Client: What chemical problem does this site on DNA polymerase III subunit chi pose for a nanobody?

Consultant: It mixes aromatic and aliphatic side chains with acids, amides and exposed backbone. A binder has to cover the greasy parts while giving partners to the polar groups it takes out of water.

Client: Here is the target: MTRVDFYILPEDNTISPLLYTARLVEKAFRRGHEIYVHTGSEDQTQQLSDSLWQRPESILAHSTGNLDAQQTIHVSHHGEPGQHGDVMINLAGVIPPFFSRFERVAEIVPGKPESRSQSRDNFRYYKERGYALKTHNI

And the starting nanobody: QVQLVESGGGLVQAGGSLRLSCAASGFTISNYDMAWYRQAPGKEREWVAAIRPDGSETKYADSVKGRFTISRDNAKNTVYLQMNSLKPEDTAVYYCYVYIRRSYWGQGTQVTVSA

Predicted starting complex, target first:
């Protein structure tokens, strides 16, 4: 059954959702996970791809939008997770209908209080359906 | 079957230049980041340079910035490393690299820079 982790970013905005997601992807990848990042737009997909490229002294190989070349790290706003079923990181906000195929879901909660309403709805959604929830204050 | 074959290594005097080639087969490089690594005797393999699929961005290890240039010719399925102003410290086996759900390495090509 899918486990759900909520990562609550600092209210002072010292860490952006994009930056934290890139760090979490790298950490999970180095631990041997397959990672799908669900993004909300093409711009967000490109921004994360650029952030992964900028990680120093290495390559974090990843794929975007191209199903023929889907990698161990895949970033997409099209809602096409392909063969991924290990780790999903929800950067889009809205819960995708395929979330339950994953072993783990990471929800990224923005630091600004006014931007947290979607995350509160998501927490309620998972809780009401009996998913295992864990909260991490970053 | 993914294969990477390096060529162009050799013996060169300090201050000289070499151009390495990496011929890829079993996949199309145009979809992937490509990289060069090197391993000097008694040291761990270290990253040297990387290039994005369309060639729009490159990045380099600090030790080679300004001297080495990575490039790609997607039509020939080949990646290059132009090495200028070579130093004895650049002596190593140079490896072409791609990640396609796992790491793939070439056999390596020896570069030796004499004082």
């Amino acid at each position: 059954m899918t486990r759900v982790d909520f990562y609550i970013l600092p209210e002072d905005n010292t860490i952006s959702p994009l930056l934290y997601t890139a760090r979490l992807v790298e950490k999970a990848f180095r631990r041997g996970h397959e990672i799908y990042v669900h993004t909300g737009s093409e711009d967000q997909t490109q921004q994360l791809s650029d952030s992964l490229w900028q990680r120093p002294e290495s390559i974090l190989a990843h794929s975007t939008g191209n199903l023929d070349a889907q990698q161990t790290i895949h970033v997409s706003h099209h809602g096409e997770p392909g063969q991924h079923g290990d780790v999903m990181i929800n950067l889009a906000g809205v819960i995708p209908p395929f979330f339950s195929r994953f072993e783990r879901v990471a929800e990224i909660v923005p630091g600004k209080p006014e931007s947290r309403s979607q995350s509160r709805d998501n927490f309620r959604y998972y809780k009401e359906r009996g998913y295992a929830l864990k909260t991490h204050n970053i | 079957q993914v294969q990477l074959v390096e060529s162009g290594g050799g013996l060169v005097q300090a201050g000289g230049s070499l151009r390495l080639s990496c011929a890829a087969s079993g996949f199309t490089i145009s979809n992937y980041d490509m990289a060069w690594y090197r391993q000097a005797p008694g040291k761990e393999r270290e990253w040297v340079a990387a290039i994005r699929p369309d060639g729009s961005e490159t990045k380099y290890a600090d030790s080679v910035k300004g001297r080495f240039t990575i490039s790609r010719d997607n039509a020939k399925n080949t990646v290059y490393l132009q090495m200028n102003s070579l130093k004895p410290e650049d002596t190593a086996v140079y490896y072409c690299y791609v990640y396609i759900r796992r790491s793939y390495w070439g056999q390596g090509t020896q570069v030796t820079v004499s004082a």

How do they meet?

Consultant: Every structure, gain, loss and neutral effect here is a computational estimate, not a measurement. Numbering is sequential along each chain rather than by an antibody scheme. The binder's CDR1 and CDR2 loops gather around target Trp53 and Ile59, while CDR3 reaches target Phe29, Glu34 and the loop from Gln70 to Thr72.

Client: Is the binder mutant D33L with Y99N expected to enhance or reduce affinity?

Consultant: It is expected to reduce it, so the starting design stays. In CDR1, Leu33 keeps the aspartate's packing against target Trp53 and Ile59 and adds Ala61. In CDR3, Asn99 still hydrogen-bonds to target Gln71 and Thr72 but loses the tyrosine's packing against Phe29, Ala61 and Thr72. Binder Ala35 and Tyr97 also leave target Ile59. Lost nonpolar coverage may outweigh the additions.

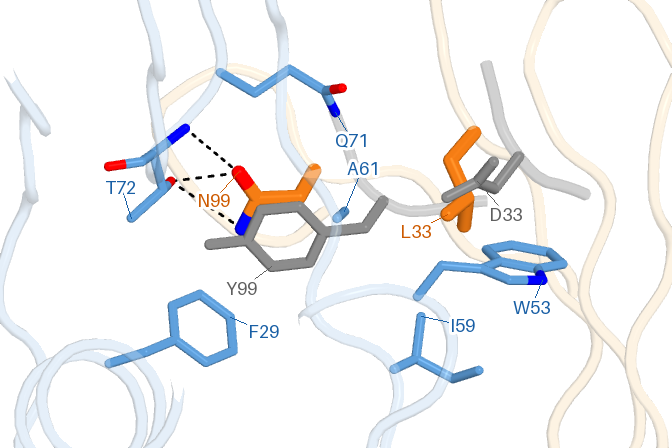
D33L and Y99N, with old side chains gray, new ones orange, and target residues including Phe29, Trp53 and Ile59 blue. These views use one predicted model apiece and draw its polar contacts as dashes; some don't hold up in repeat predictions, and the text doesn't count them.

Client: Is I51L with K59R predicted to improve on the current lead?

Consultant: No, it is a large step backward, with no reliable binding mode. In CDR2, Ile51 only grazes target Trp53, but Lys59 hydrogen-bonds to the backbone of target Trp53, Arg55 and Ser58. Arginine's broad guanidinium may not fit where a compact ammonium group does, though the substitutions cannot be separated.

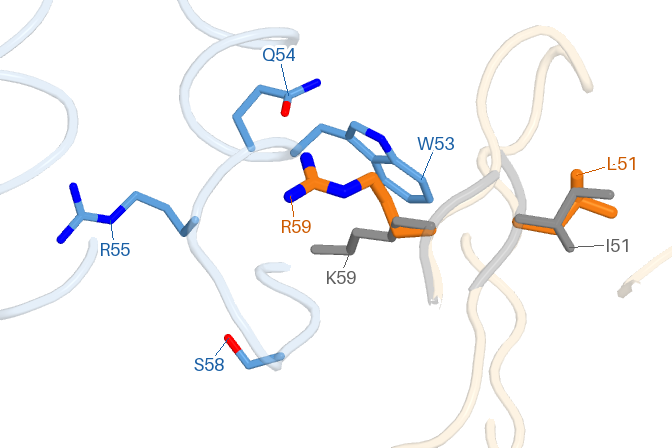
I51L and K59R laid onto the earlier pose, beside target Trp53, Arg55 and Ser58.

Client: How does D33W with Y99N fare?

Consultant: It is predicted to fare far worse, and cannot be placed with confidence. Since the D33L mutant also carries Y99N, the further decline points to binder position 33, where tryptophan is probably too bulky beside target Trp53 and Ile59.

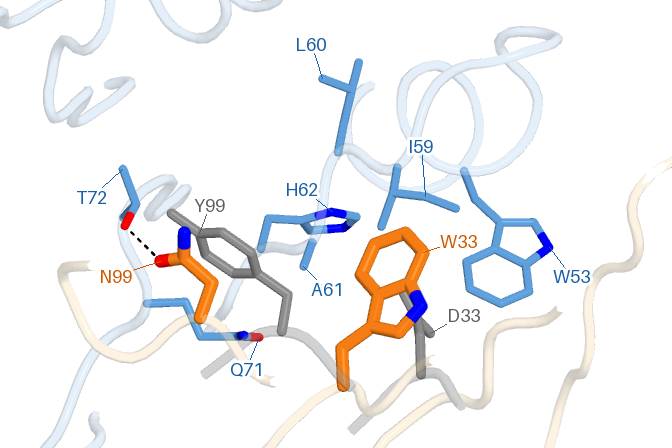
D33W and Y99N with target Trp53, Ile59, Ala61 and Thr72.

Client: Is I29V with E57D a poorer binder than the current lead?

Consultant: No, it is predicted to bind better, and both substitutions carry forward. CDR1 position 29 has no steady contact before or after. In CDR2, Asp57 keeps the glutamate's hydrogen bond and packing with target Trp53. Binder Arg52 gains a bond to the backbone of target Ser49 and packing against Asp50, perhaps because the shorter acid lets it settle.

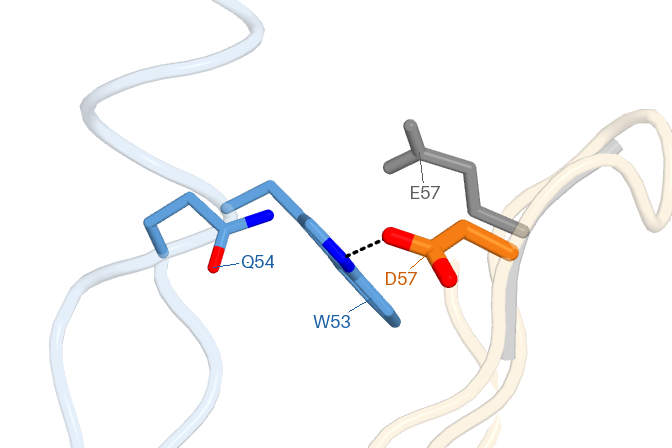
E57D beside target Trp53 and Gln54.

Client: Should D33N with D57E raise or lower affinity?

Consultant: It is expected to lower it greatly, leaving no dependable pose. Binder Asp33 rests against target Trp53 and Ile59, and binder Asp57 bonds to that tryptophan. Glutamate at 57 is tolerated in the starting design, so suspicion falls on losing the charge at 33, although no salt bridge there explains it.

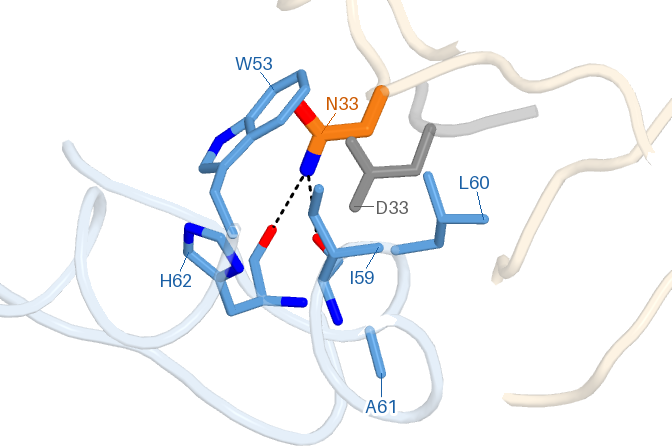
D33N with target Trp53, Ile59 and Ala61.

Client: Is Y97L with Y99E a predicted improvement?

Consultant: No, a large step backward. In CDR3, Leu97 only brushes target Ile59, which the tyrosine covers. Glu99 keeps contact with target Ala61 and its backbone bond to Gln71, but loses Phe29 and Thr72. Binder Arg52 also loses its added contacts. Broad rings seem to suit this surface better than a shorter branch and a carboxylate.

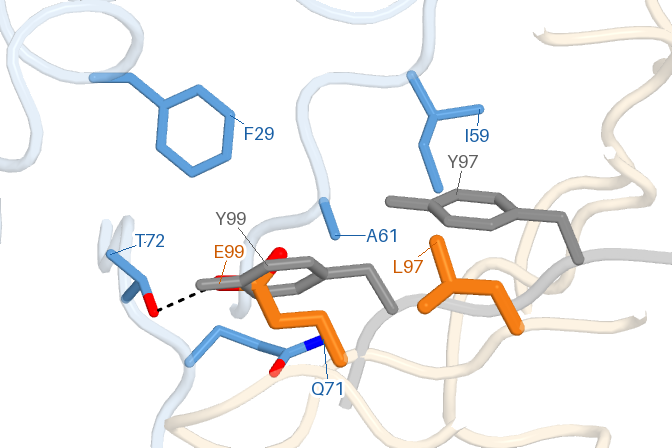
Y97L and Y99E with target Phe29, Ile59, Ala61 and Thr72.

Client: How does A50L with R101L compare with the current lead?

Consultant: It fares far worse in the predictions, and its placement is uncertain. Ala50 in CDR2 lies against target Trp53 and Ile59, where leucine may be crowded. Arg101 in CDR3 hydrogen-bonds to the backbone of target Gln70, which a hydrocarbon side chain cannot do. Either could be responsible.

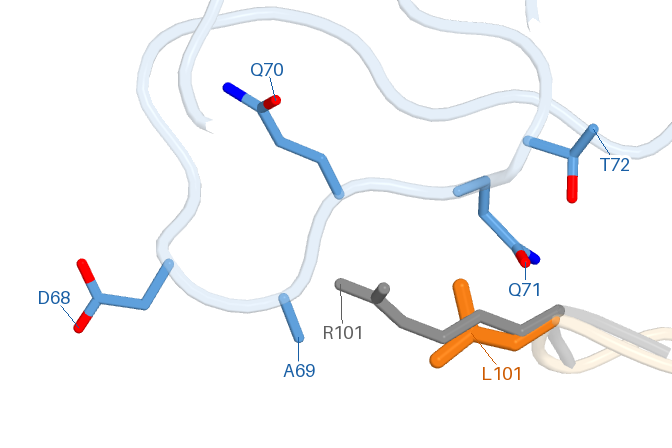
R101L laid onto the earlier pose, near target Gln70, Gln71 and Thr72.

Client: Does Y97G with R101G make a poorer binder?

Consultant: Yes, it is predicted to be much poorer, and it adopts a different pose. Binder Gly97 scarcely reaches target Ile59, and Gly101 loses the bonds to target Gln70 and Gln71. Glycines remove contact surface and probably loosen CDR3 as well.

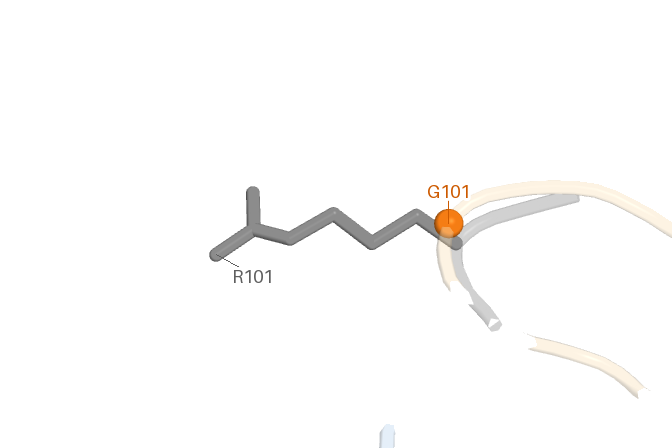
R101G, with the earlier binder laid onto the mutant's pose.

Client: Is R52L with Y99F expected to be enhancing or reducing?

Consultant: Strongly reducing, by prediction, with no trustworthy complex. Arg52 in CDR2 forms a salt bridge with target Asp50, bonds to Ser49 and lies against Trp53. Leucine cannot supply those polar interactions. Binder Phe99 keeps the ring but lacks a hydroxyl to offer target Thr72, and its separate cost is unknown.

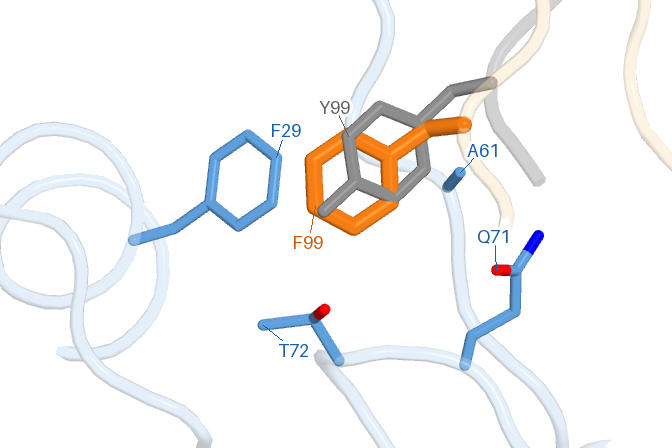
Y99F among target Phe29, Ala61, Gln71 and Thr72.

Client: Would D57N with R101N improve on the current lead?

Consultant: No, the prediction is a major setback without a settled pose. Binder Asn57 removes a charge beside target Trp53, while Asn101 may be too short to reach the backbone of target Gln70 as arginine does. This pair alone cannot show which matters.

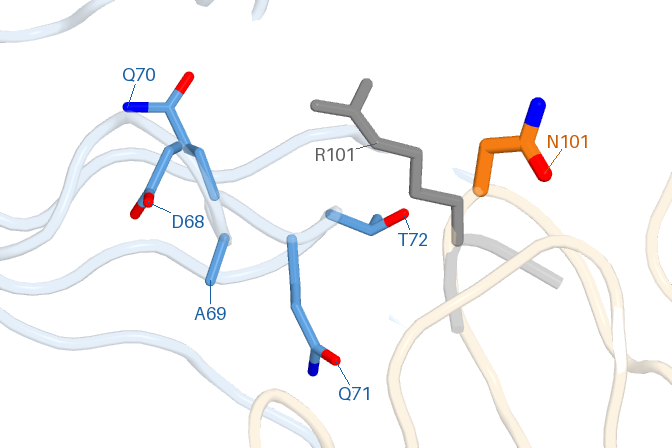
R101N near target Gln70, Gln71 and Thr72.

Client: How does R52L with R101H fare against the target?

Consultant: Far worse, as modelled, with no convincing placement. Leucine gives up binder Arg52's ability to pair with target Asp50 and Ser49. Histidine, shorter than arginine and mostly neutral, may also be a weak partner for the backbone of target Gln70.

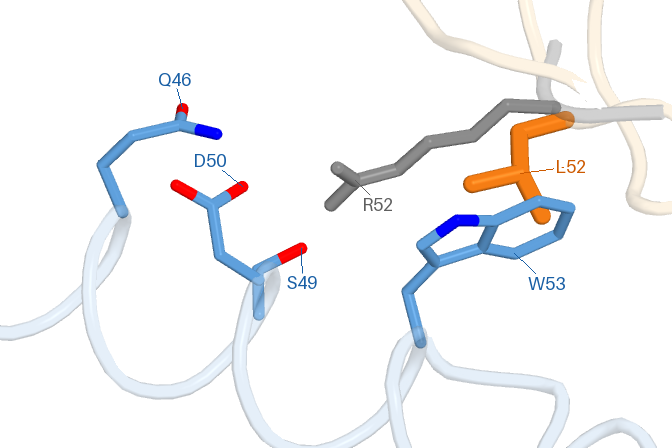
R52L laid onto the earlier pose, beside target Ser49, Asp50 and Trp53.

Client: Is R52L with D57E a poorer binder?

Consultant: Yes, it is predicted to be far poorer, again without a reliable pose. Both binder positions flank target Trp53. Because Glu57 is compatible with the starting interface, losing the arginine's salt bridge and hydrogen bonds is the likelier cause.

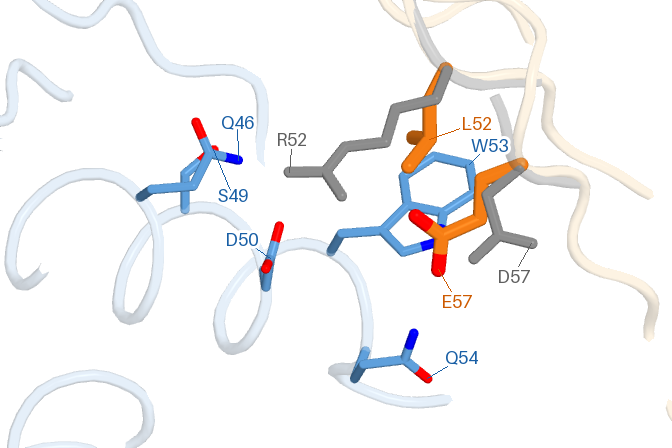
R52L and D57E laid onto the earlier pose, with target Ser49, Asp50 and Trp53.

Client: Is N31T with S103D expected to strengthen or weaken binding?

Consultant: It is expected to strengthen it, and this mutant becomes the current lead. Neither position 31 in CDR1 nor 103 in CDR3 touches the target steadily, before or after, so the contacts do not explain the gain.

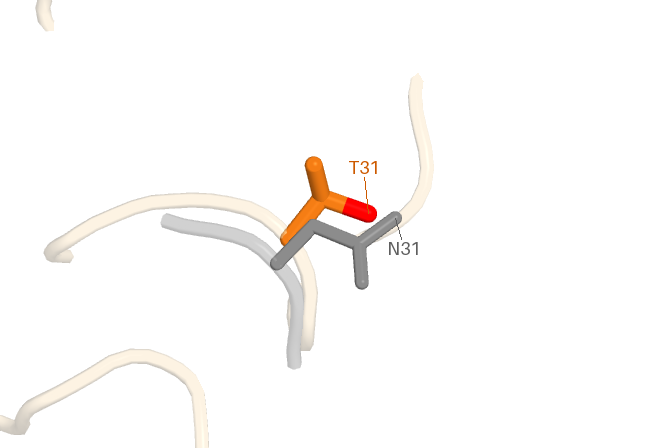
N31T, with no target residue close enough to draw.

Client: Is P53S with D57K predicted to be an improvement?

Consultant: Yes, an improvement, and both CDR2 substitutions are kept. Binder position 53 has no steady contact either way. Lys57 still packs against target Trp53 but loses the aspartate's hydrogen bond, while framework Tyr37 gains one to target Ser58. A cation may suit the aromatic ring, or removing proline may relax the loop.

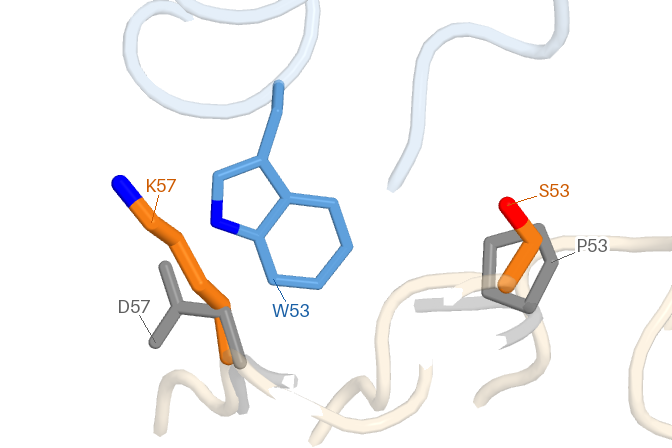
P53S and D57K with target Trp53.

Client: How does A35G with I100T do?

Consultant: It is predicted to do far worse. In CDR1, Gly35 loses alanine's faint touch on target Ser58, while position 100 in CDR3 remains marginal near target Gln71. Elsewhere, despite some new contacts, binder Asp33 leaves target Ile59, binder Tyr37 loses its bond to target Ser58, and binder Arg52 trades the backbone of target Ser49 for that of His62. The replaced residues may support the binding face indirectly.

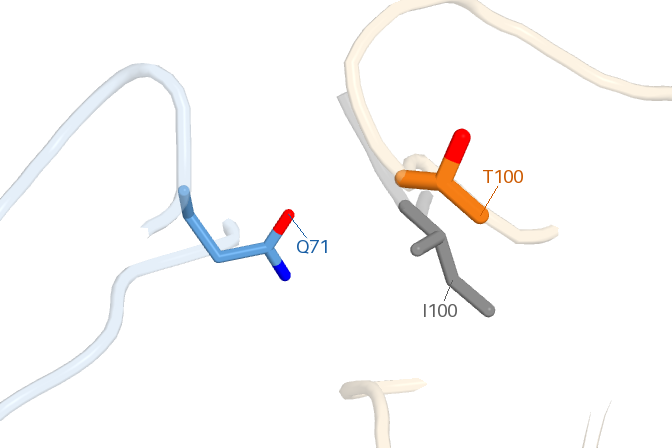
I100T beside target Gln71.

Client: Does I51N with R101Y bind more poorly than the current lead?

Consultant: Yes, it is computed to bind much more poorly. Binder Asn51 grazes target Trp53 as isoleucine does. Tyr101 rests against target Thr72 but forfeits the salt bridge to Glu34 and the bonds to Gln70 and Gln71 that arginine makes in the current lead. The bond from binder Tyr37 to target Ser58 also disappears. The lost polar network is a plausible cause, though Asn51 could also unsettle CDR2.

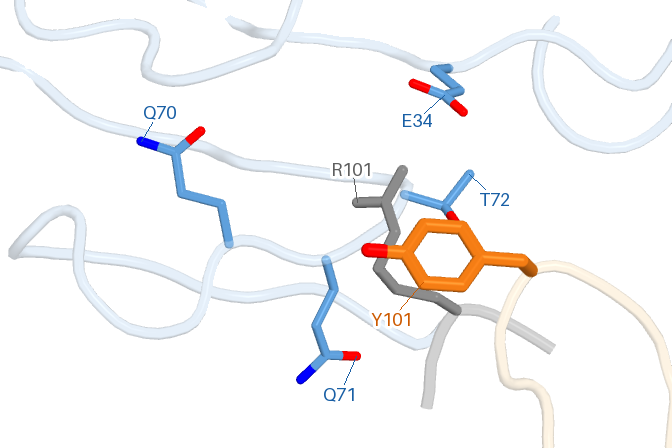
R101Y with target Glu34, Gln70, Gln71 and Thr72.

Client: Which design comes out best overall?

Consultant: The one carrying I29V, N31T, P53S, E57K and S103D relative to the start. It is predicted to bind far better, with a confidently modelled interface.

Its sequence is: QVQLVESGGGLVQAGGSLRLSCAASGFTVSTYDMAWYRQAPGKEREWVAAIRSDGSKTKYADSVKGRFTISRDNAKNTVYLQMNSLKPEDTAVYYCYVYIRRDYWGQGTQVTVSA

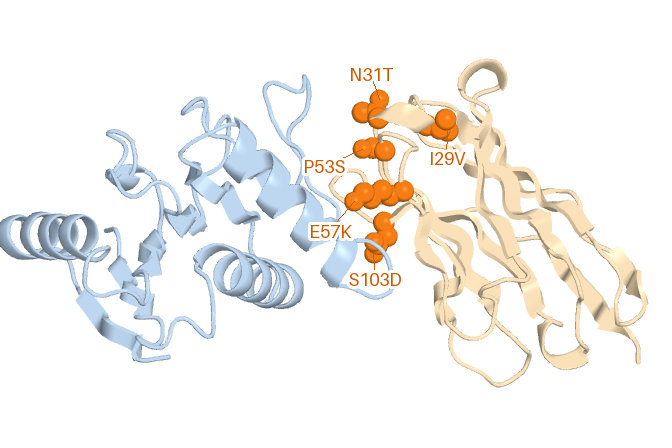
The final complex, with the target pale blue, the binder pale orange and side chains that differ from the start as orange spheres.

Client: So what does this target want from a binder?

Consultant: The predictions favor surrounding target Trp53 with compact binder residues, Asp33 and Ala50, and long cations, Arg52, Lys57 and Lys59. Binder Arg52 also pairs with target Asp50, and binder Lys59 bonds to the target backbone, while position 57 tolerates acids too. They favor binder tyrosines at 97 for target Ile59, at 99 for target Phe29, Ala61 and Thr72, and at 37 for target Ser58, plus binder Arg101 for target Glu34 and the Gln70 and Gln71 backbone.

They disfavor mutants that replace those arginines, strip the CDR3 rings, add bulk at binder positions 33, 50 or 59, or introduce glycines, although paired substitutions leave individual blame uncertain. The favored route keeps that core and varies binder position 57 along with loop residues outside direct contact.